# Side-chain changes in a minibinder against TusD

The target was the sulfurtransferase complex subunit TusD from *Aliikangiella*.

Target sequence: MSVSFTILVTGSPTNSQAHLSALRFANAVIENNHSISSVFFYQEAVHVANGYIIKPSDEAQLTQKWATLSAEHNVELQVCVAAANRRGVIDANEASLNALEHHSIHPAFSILGLGQFAAKLSEAKTKIVQFK

Starting binder sequence: SREDEIIREALEFSVSLDSPLPELVNVVPPKNGVLVFQISEEEVRLESIELIETFIADLKEEGDPEDDEYIAMLEKDLAALKAAGN

Predicted complex (target, then binder):
Amino acid sequence: MSVSFTILVTGSPTNSQAHLSALRFANAVIENNHSISSVFFYQEAVHVANGYIIKPSDEAQLTQKWATLSAEHNVELQVCVAAANRRGVIDANEASLNALEHHSIHPAFSILGLGQFAAKLSEAKTKIVQFK
Amino acid sequence: SREDEIIREALEFSVSLDSPLPELVNVVPPKNGVLVFQISEEEVRLESIELIETFIADLKEEGDPEDDEYIAMLEKDLAALKAAGN
């Protein structure tokens, strides 16, 4: 029986194992013939969507790991707009609205409101798993 | 590996969880690199309450009128979760 999952990540990409655990879980979901509706990044987790993160090659490339998952399996990567804006993770539209010349969000990620995500808790037939 | 086994167990629990409420599973980050999964249906209910209370508080603080219907939906879900524990 195929099950649809929504993955909620709230843990920091630098001070928590949340992203590595979530990636392992996402791969397990796919390997077991289930589906991922989307991944939603909230609170400190939004930092992973910063397209200007530069890490040494011997460190986990979390932003790239998420981008690869999204590209290979058509998984939407959604970042809470309010949490992202407060943390300097902004898309081109937000930058334009604020008269900023540049944006910072990695192109594999898109913006979603917290209220829009919360509607999944009431409407969508999906299991939500949180990593913090 | 041990981590793969714990992840598989979390997946199997999530698939088998039969609840009339929103499905939330809280996988605690590993301590010292060890993934720990010890979640019951009661723990799922309690974690869901905490998460929904956080969403409601954040949406209210942001004060966007477009979120009023989402807040109402969340308050209904919260009441159902709290009632399920009695």

All structures and binding outcomes here were computed, and none was checked by experiment.

## 1. Binder positions 55 and 62

Changing phenylalanine 55 to aspartate and glutamate 62 to aspartate gave a variant predicted to bind far more weakly than its parent, the starting design. Binder Phe55 had nestled against target Tyr42, Leu114, Phe117 and Leu121, while Glu62 only grazed the target. The variant could not be placed reliably and was dropped. A charge in that hydrophobic patch was the likelier cause, although the changes were not separated.

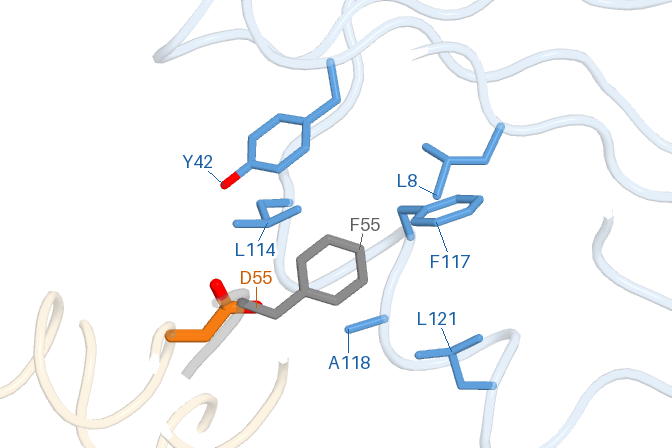
Phenylalanine 55 to aspartate, laid onto the parent's pose near target Tyr42, Leu114, Phe117 and Leu121, with the old side chain gray, the new one orange and target residues blue. The close-ups each come from a single predicted structure, whose polar contacts are dashed; a bond that most other predictions lack is treated as absent in the text.

## 2. Binder positions 62 and 74

With glutamate 62 to arginine and leucine 74 to lysine, the binder was predicted to bind much more weakly, so the parent stayed. Leu74, on the binder's third helix, had rested on target Ala118. Lysine may have suited that nonpolar spot poorly, but with paired changes and no dependable model of the complex, the cause remained open.

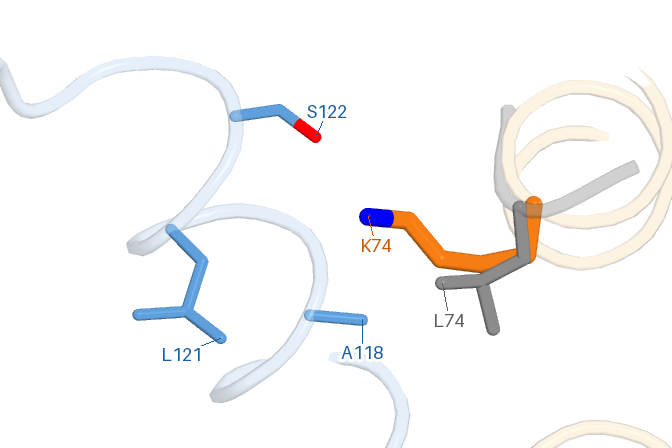
Leucine 74 to lysine beside target Ala118, Leu121 and Ser122.

## 3. Binder positions 24 and 58

The variant combining leucine 24 to isoleucine with aspartate 58 to tyrosine was predicted to bind far more weakly and was discarded. Binder Leu24 had touched target Ile128, and binder Asp58 had hydrogen-bonded to target Tyr42. No trustworthy arrangement emerged afterward. Either branching near the loop's backbone or a bulky ring replacing the hydrogen-bonding carboxylate could have been responsible.

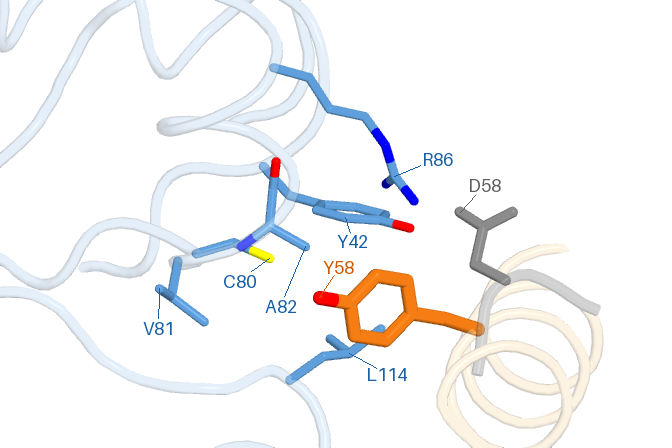
Aspartate 58 to tyrosine near target Tyr42, Ala82, Arg86 and Leu114.

## 4. Binder position 15

After the change of valine 15 to isoleucine, the binder was predicted to bind about as tightly as the parent, which was retained. From the first helix, both side chains met target Val3, Phe5 and His34, suggesting room for an extra carbon but no reward for it. Elsewhere, binder Met73 gained contact with target Ser122.

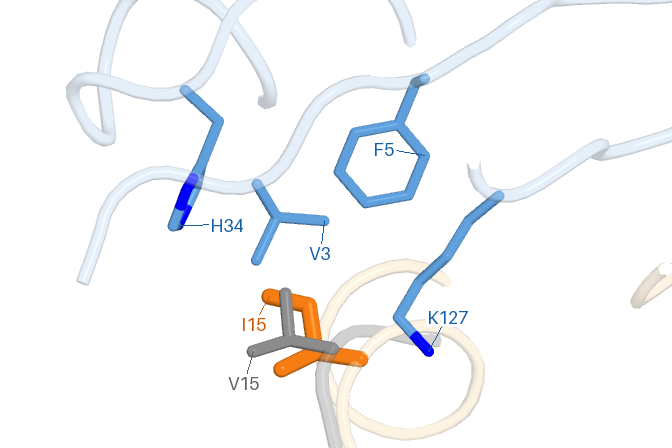
Valine 15 to isoleucine among target Val3, Phe5 and His34.

## 5. Binder positions 14 and 26

Serine 14 to aspartate together with asparagine 26 to leucine produced a variant predicted to bind much more weakly, and neither change was kept. Binder Ser14 had lain against target Phe5 and shared a backbone hydrogen bond with target Lys127, while binder Asn26 had touched target Lys132. The variant's placement was uncertain. A carboxylate against the aromatic ring may have been costly, though the leucine could also have contributed.

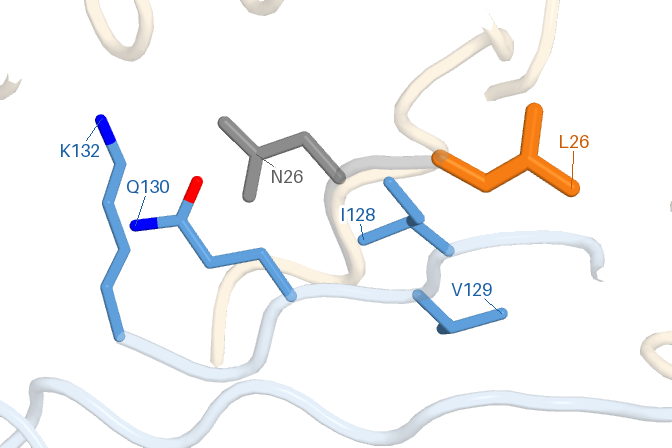
Asparagine 26 to leucine alongside target Ile128, Val129, Gln130 and Lys132.

## 6. Binder position 11

Changing leucine 11 to methionine left predicted binding essentially unchanged, and leucine stayed. Leu11 had reached from the binder's first helix to target Phe5, Phe25, Ala28, Val29, Asn32 and His34. Methionine lost Phe5 and His34 but held the rest, so a flexible hydrophobic chain apparently filled this pocket adequately.

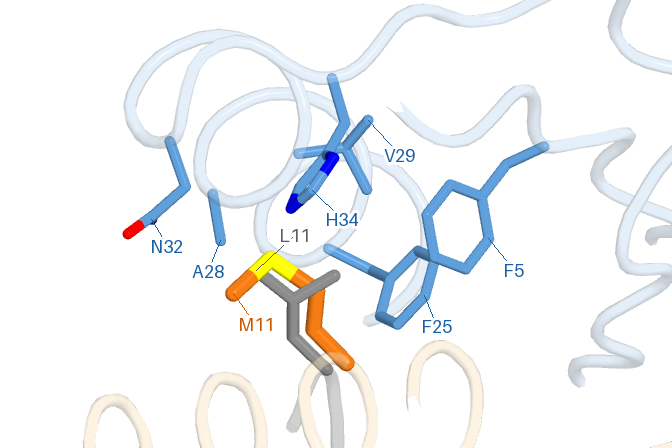
Leucine 11 to methionine amid target Phe5, Phe25, Ala28, Val29, Asn32 and His34.

## 7. Binder position 52

The isoleucine 52 to methionine variant was predicted to bind more weakly and was set aside. Neither side chain, on the second helix, made lasting contact with the target. On the third helix, binder Leu74 lost target Ala118 while binder Met73 gained target Ser122. The binder's helices may have shifted, but the contacts offered no direct explanation.

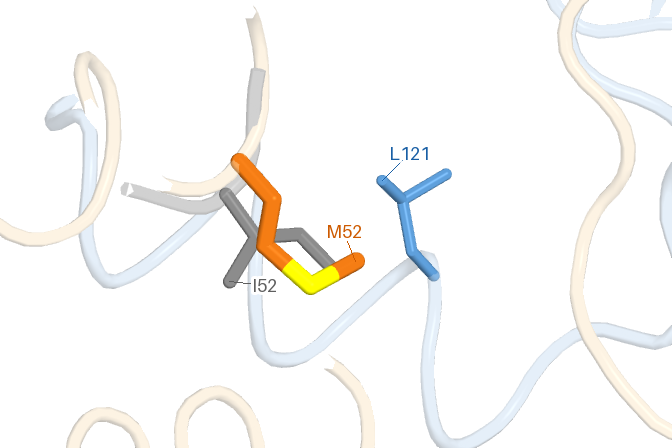
Isoleucine 52 to methionine, shown with target Leu121.

## 8. Binder positions 58 and 62

Carrying aspartate 58 to valine and glutamate 62 to isoleucine, this variant was predicted to bind far more weakly, and the parent stood. Its position on the target could not be established. Valine could not reproduce binder Asp58's hydrogen bond to target Tyr42, and both new residues were beta-branched, a shape that tends to destabilize helices. Either effect could have mattered.

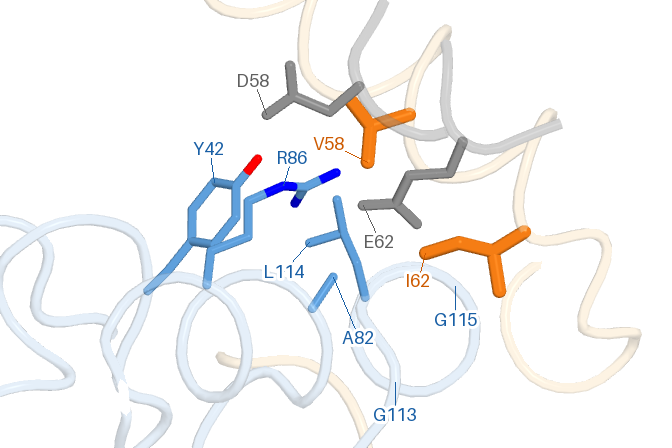
Aspartate 58 to valine and glutamate 62 to isoleucine, laid onto the parent's pose near target Tyr42, Ala82, Arg86 and Leu114.

## 9. Binder position 58

With aspartate 58 to leucine alone, the binder was predicted to bind more weakly, so aspartate remained. Leucine leaned against target Tyr42 and Leu114, but the hydrogen bond to Tyr42 was gone. Nonpolar contact apparently did not repay that loss, a reading consistent with the paired variants that put tyrosine or valine here.

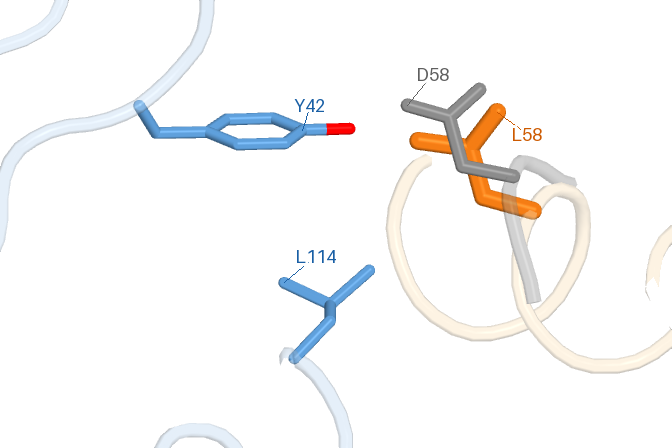
Aspartate 58 to leucine next to target Tyr42 and Leu114.

## 10. Binder positions 26 and 30

Changing asparagine 26 to isoleucine and proline 30 to tyrosine gave a variant predicted to bind more tightly, and it became the parent. Binder Asn26 had touched target Lys132, whereas Ile26 lay against target Val129 and formed backbone hydrogen bonds with target Ile128 and Gln130. Binder Pro30 had lacked a steady partner, whereas Tyr30 rested on target Gln17 and hydrogen-bonded to its backbone.

Binder Val28 also gained a backbone bond to target Gln130, and binder Glu23 lost its own to target Ile128. The binder's strand thus appeared to have slid along the target's by one residue. Neither change could be credited alone.

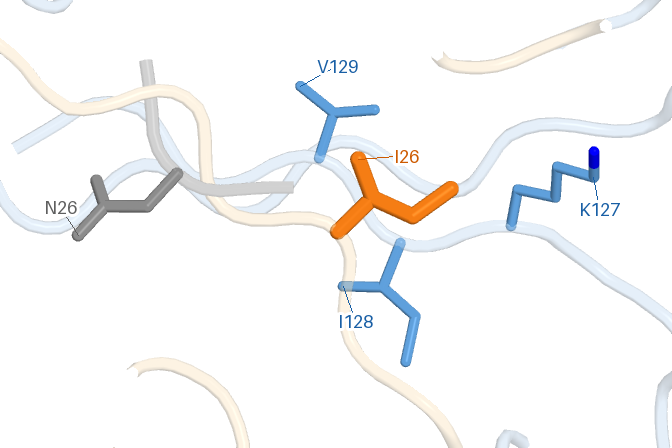
Asparagine 26 to isoleucine near target Lys127, Ile128 and Val129, with the old binder laid onto the new pose.

## 11. Binder position 23

The glutamate 23 to methionine variant was predicted to bind more tightly and was carried forward. In the parent, this loop residue had sat against target Leu121 and Ser122. Methionine kept only Leu121, while binder Phe55 gained target Ala118. The benefit plausibly came from replacing a charge beside the target's leucine with a nonpolar chain.

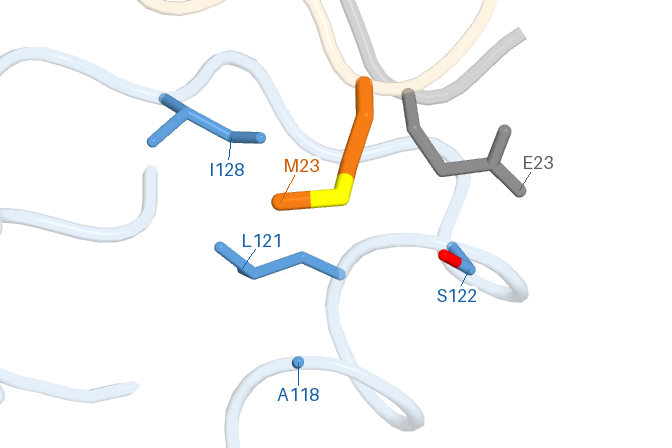
Glutamate 23 to methionine beside target Ala118, Leu121, Ser122 and Ile128.

## 12. Binder position 11

After the change of leucine 11 to asparagine, the binder was predicted to bind far more weakly, and the change was rejected. Leucine had occupied the pocket of target Phe5, Phe25, Ala28, Val29 and Asn32, and the variant yielded no reliable complex. Since methionine had been tolerated, the site seemed to need hydrophobicity more than an exact shape.

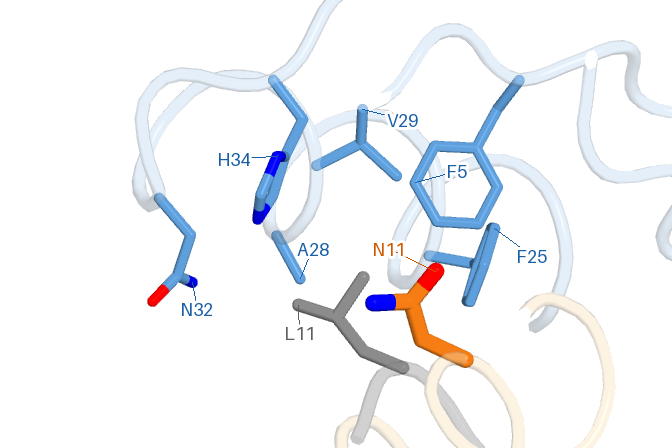
Leucine 11 to asparagine, laid onto the parent's pose among target Phe5, Phe25, Ala28 and Val29.

## 13. Binder position 15

Valine 15 to tyrosine produced a variant predicted to bind much more weakly, so valine was kept. Valine had fitted against target Val3, Phe5 and His34, but tyrosine merely brushed target Val3 and Lys127. Other contacts rearranged: binder Val27 lost target Gln130 and Lys132, while binder Glu50 gained a salt bridge to that lysine. The ring was probably too large for a site that had accepted isoleucine.

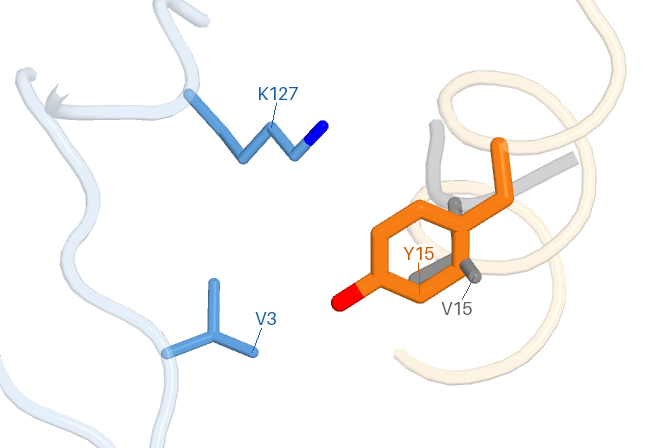
Valine 15 to tyrosine near target Val3 and Lys127, with the old binder laid onto the new pose.

## 14. Binder position 29

With proline 29 to lysine, the variant was predicted to bind more tightly and became the parent. Proline had made no persistent contact, whereas lysine lay against target Lys132 despite their like charges. Binder Val28 gained a backbone hydrogen bond to Lys132 and binder Val25 gained target Val129 and Gln130, although binder Glu3 lost its salt bridge to target Arg24. Removing proline's rigid ring may have let the strands pair further, outweighing the repulsion.

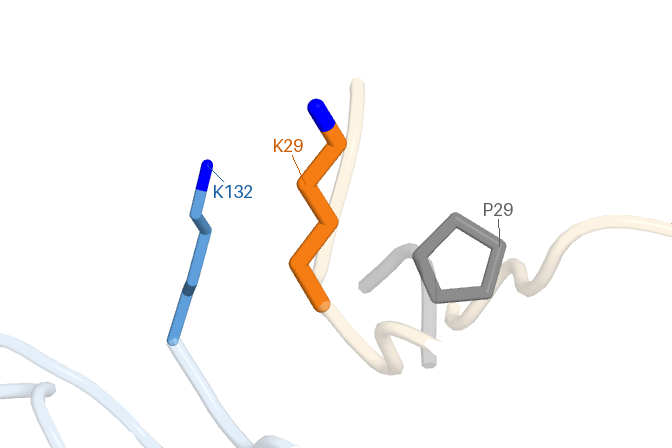
Proline 29 to lysine next to target Lys132.

## 15. Binder position 73

The methionine 73 to lysine variant was predicted to bind about as tightly as the parent and was not adopted. From the third helix, methionine had covered target Ala118, Ala119 and Ser122. Lysine held none of these, and binder Val25 lost target Val129. The methionine's contacts therefore seemed to contribute little.

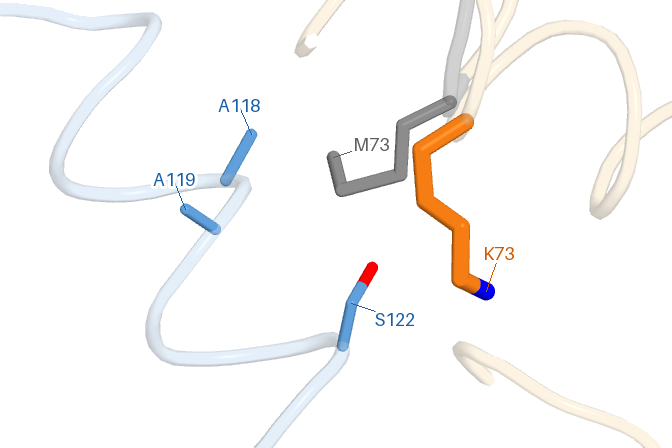
Methionine 73 to lysine, shown with target Ala118, Ala119 and Ser122.

## 16. Binder position 26

Changing isoleucine 26 to valine made little difference to predicted binding, and isoleucine stayed. The backbone hydrogen bonds to target Ile128 and Gln130 persisted. Beta-branched residues generally suit strands, which probably explained why either served.

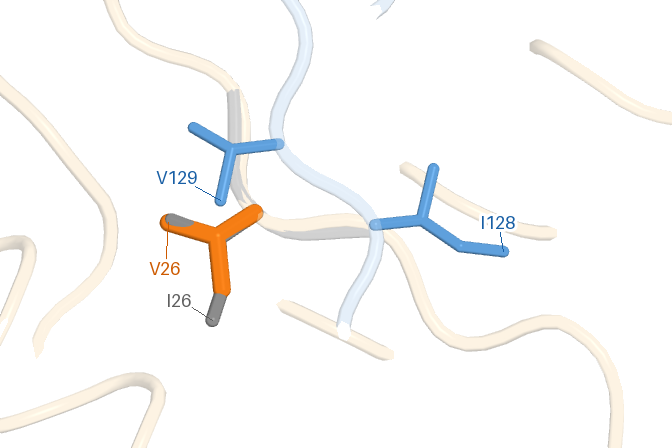
Isoleucine 26 to valine alongside target Ile128 and Val129.

## 17. Binder position 25

With valine 25 to phenylalanine, the binder was predicted to bind much as before, so the parent was retained. Valine, in the loop before the strand, had touched target Ile128, Val129 and Gln130, while phenylalanine met target Leu8, Leu121 and Ile128. Binder Ile26 gained target Val129, but binder Leu51 lost target Leu8, suggesting that the ring mostly redistributed the packing.

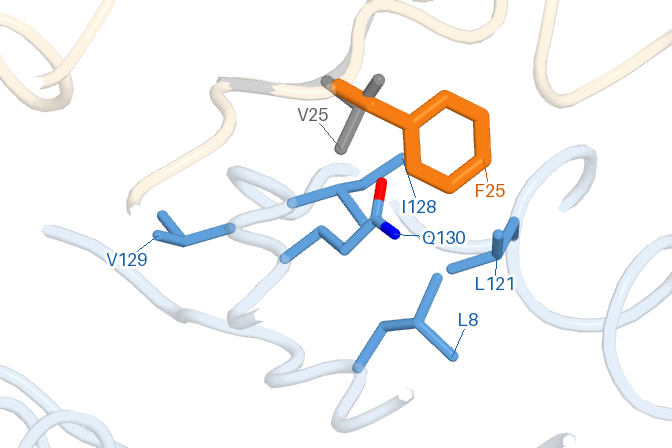
Valine 25 to phenylalanine among target Leu8, Leu121, Ile128, Val129 and Gln130.

## The final design

The best design was variant 14, predicted to bind far more tightly than the start. It carried glutamate 23 to methionine, asparagine 26 to isoleucine, proline 29 to lysine and proline 30 to tyrosine.

Final binder sequence: SREDEIIREALEFSVSLDSPLPMLVIVVKYKNGVLVFQISEEEVRLESIELIETFIADLKEEGDPEDDEYIAMLEKDLAALKAAGN

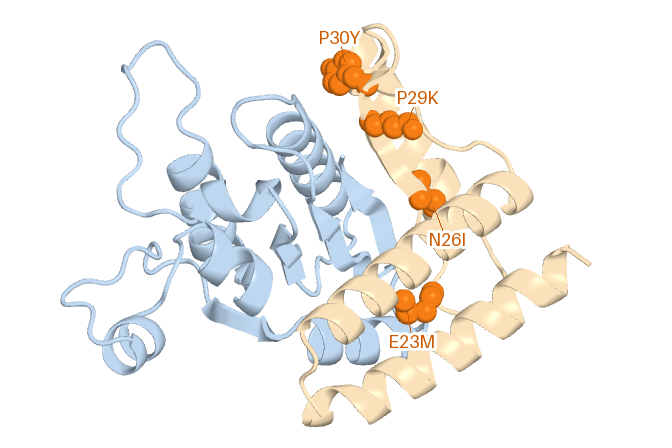
The whole final complex, with the target pale blue, the binder pale orange and side chains that differ from the start as orange spheres.

## What TusD wanted from a binder

The predictions favored a binder strand paired, through positions 26 and 28, with the backbone of target Ile128, Gln130 and Lys132. Isoleucine or valine suited binder position 26, and lysine did better than proline at 29. Binder Tyr30 reached target Gln17, though its separate value was untested.

Around that strand, the models favored hydrophobic side chains of fitting size: leucine or methionine at binder position 11, valine or isoleucine at 15, and methionine at 23 against target Leu121. They also supported keeping binder Asp58 for its hydrogen bond to target Tyr42 and, from a paired change only, binder Phe55 against target Leu114 and Phe117.

The clearest things to avoid, by these predictions, were a polar residue at binder position 11, a large ring at 15, a nonpolar replacement at 58 and methionine at 52. Charges at 14, 55 and 74 and replacements at 62 were suspect, but were never tried alone.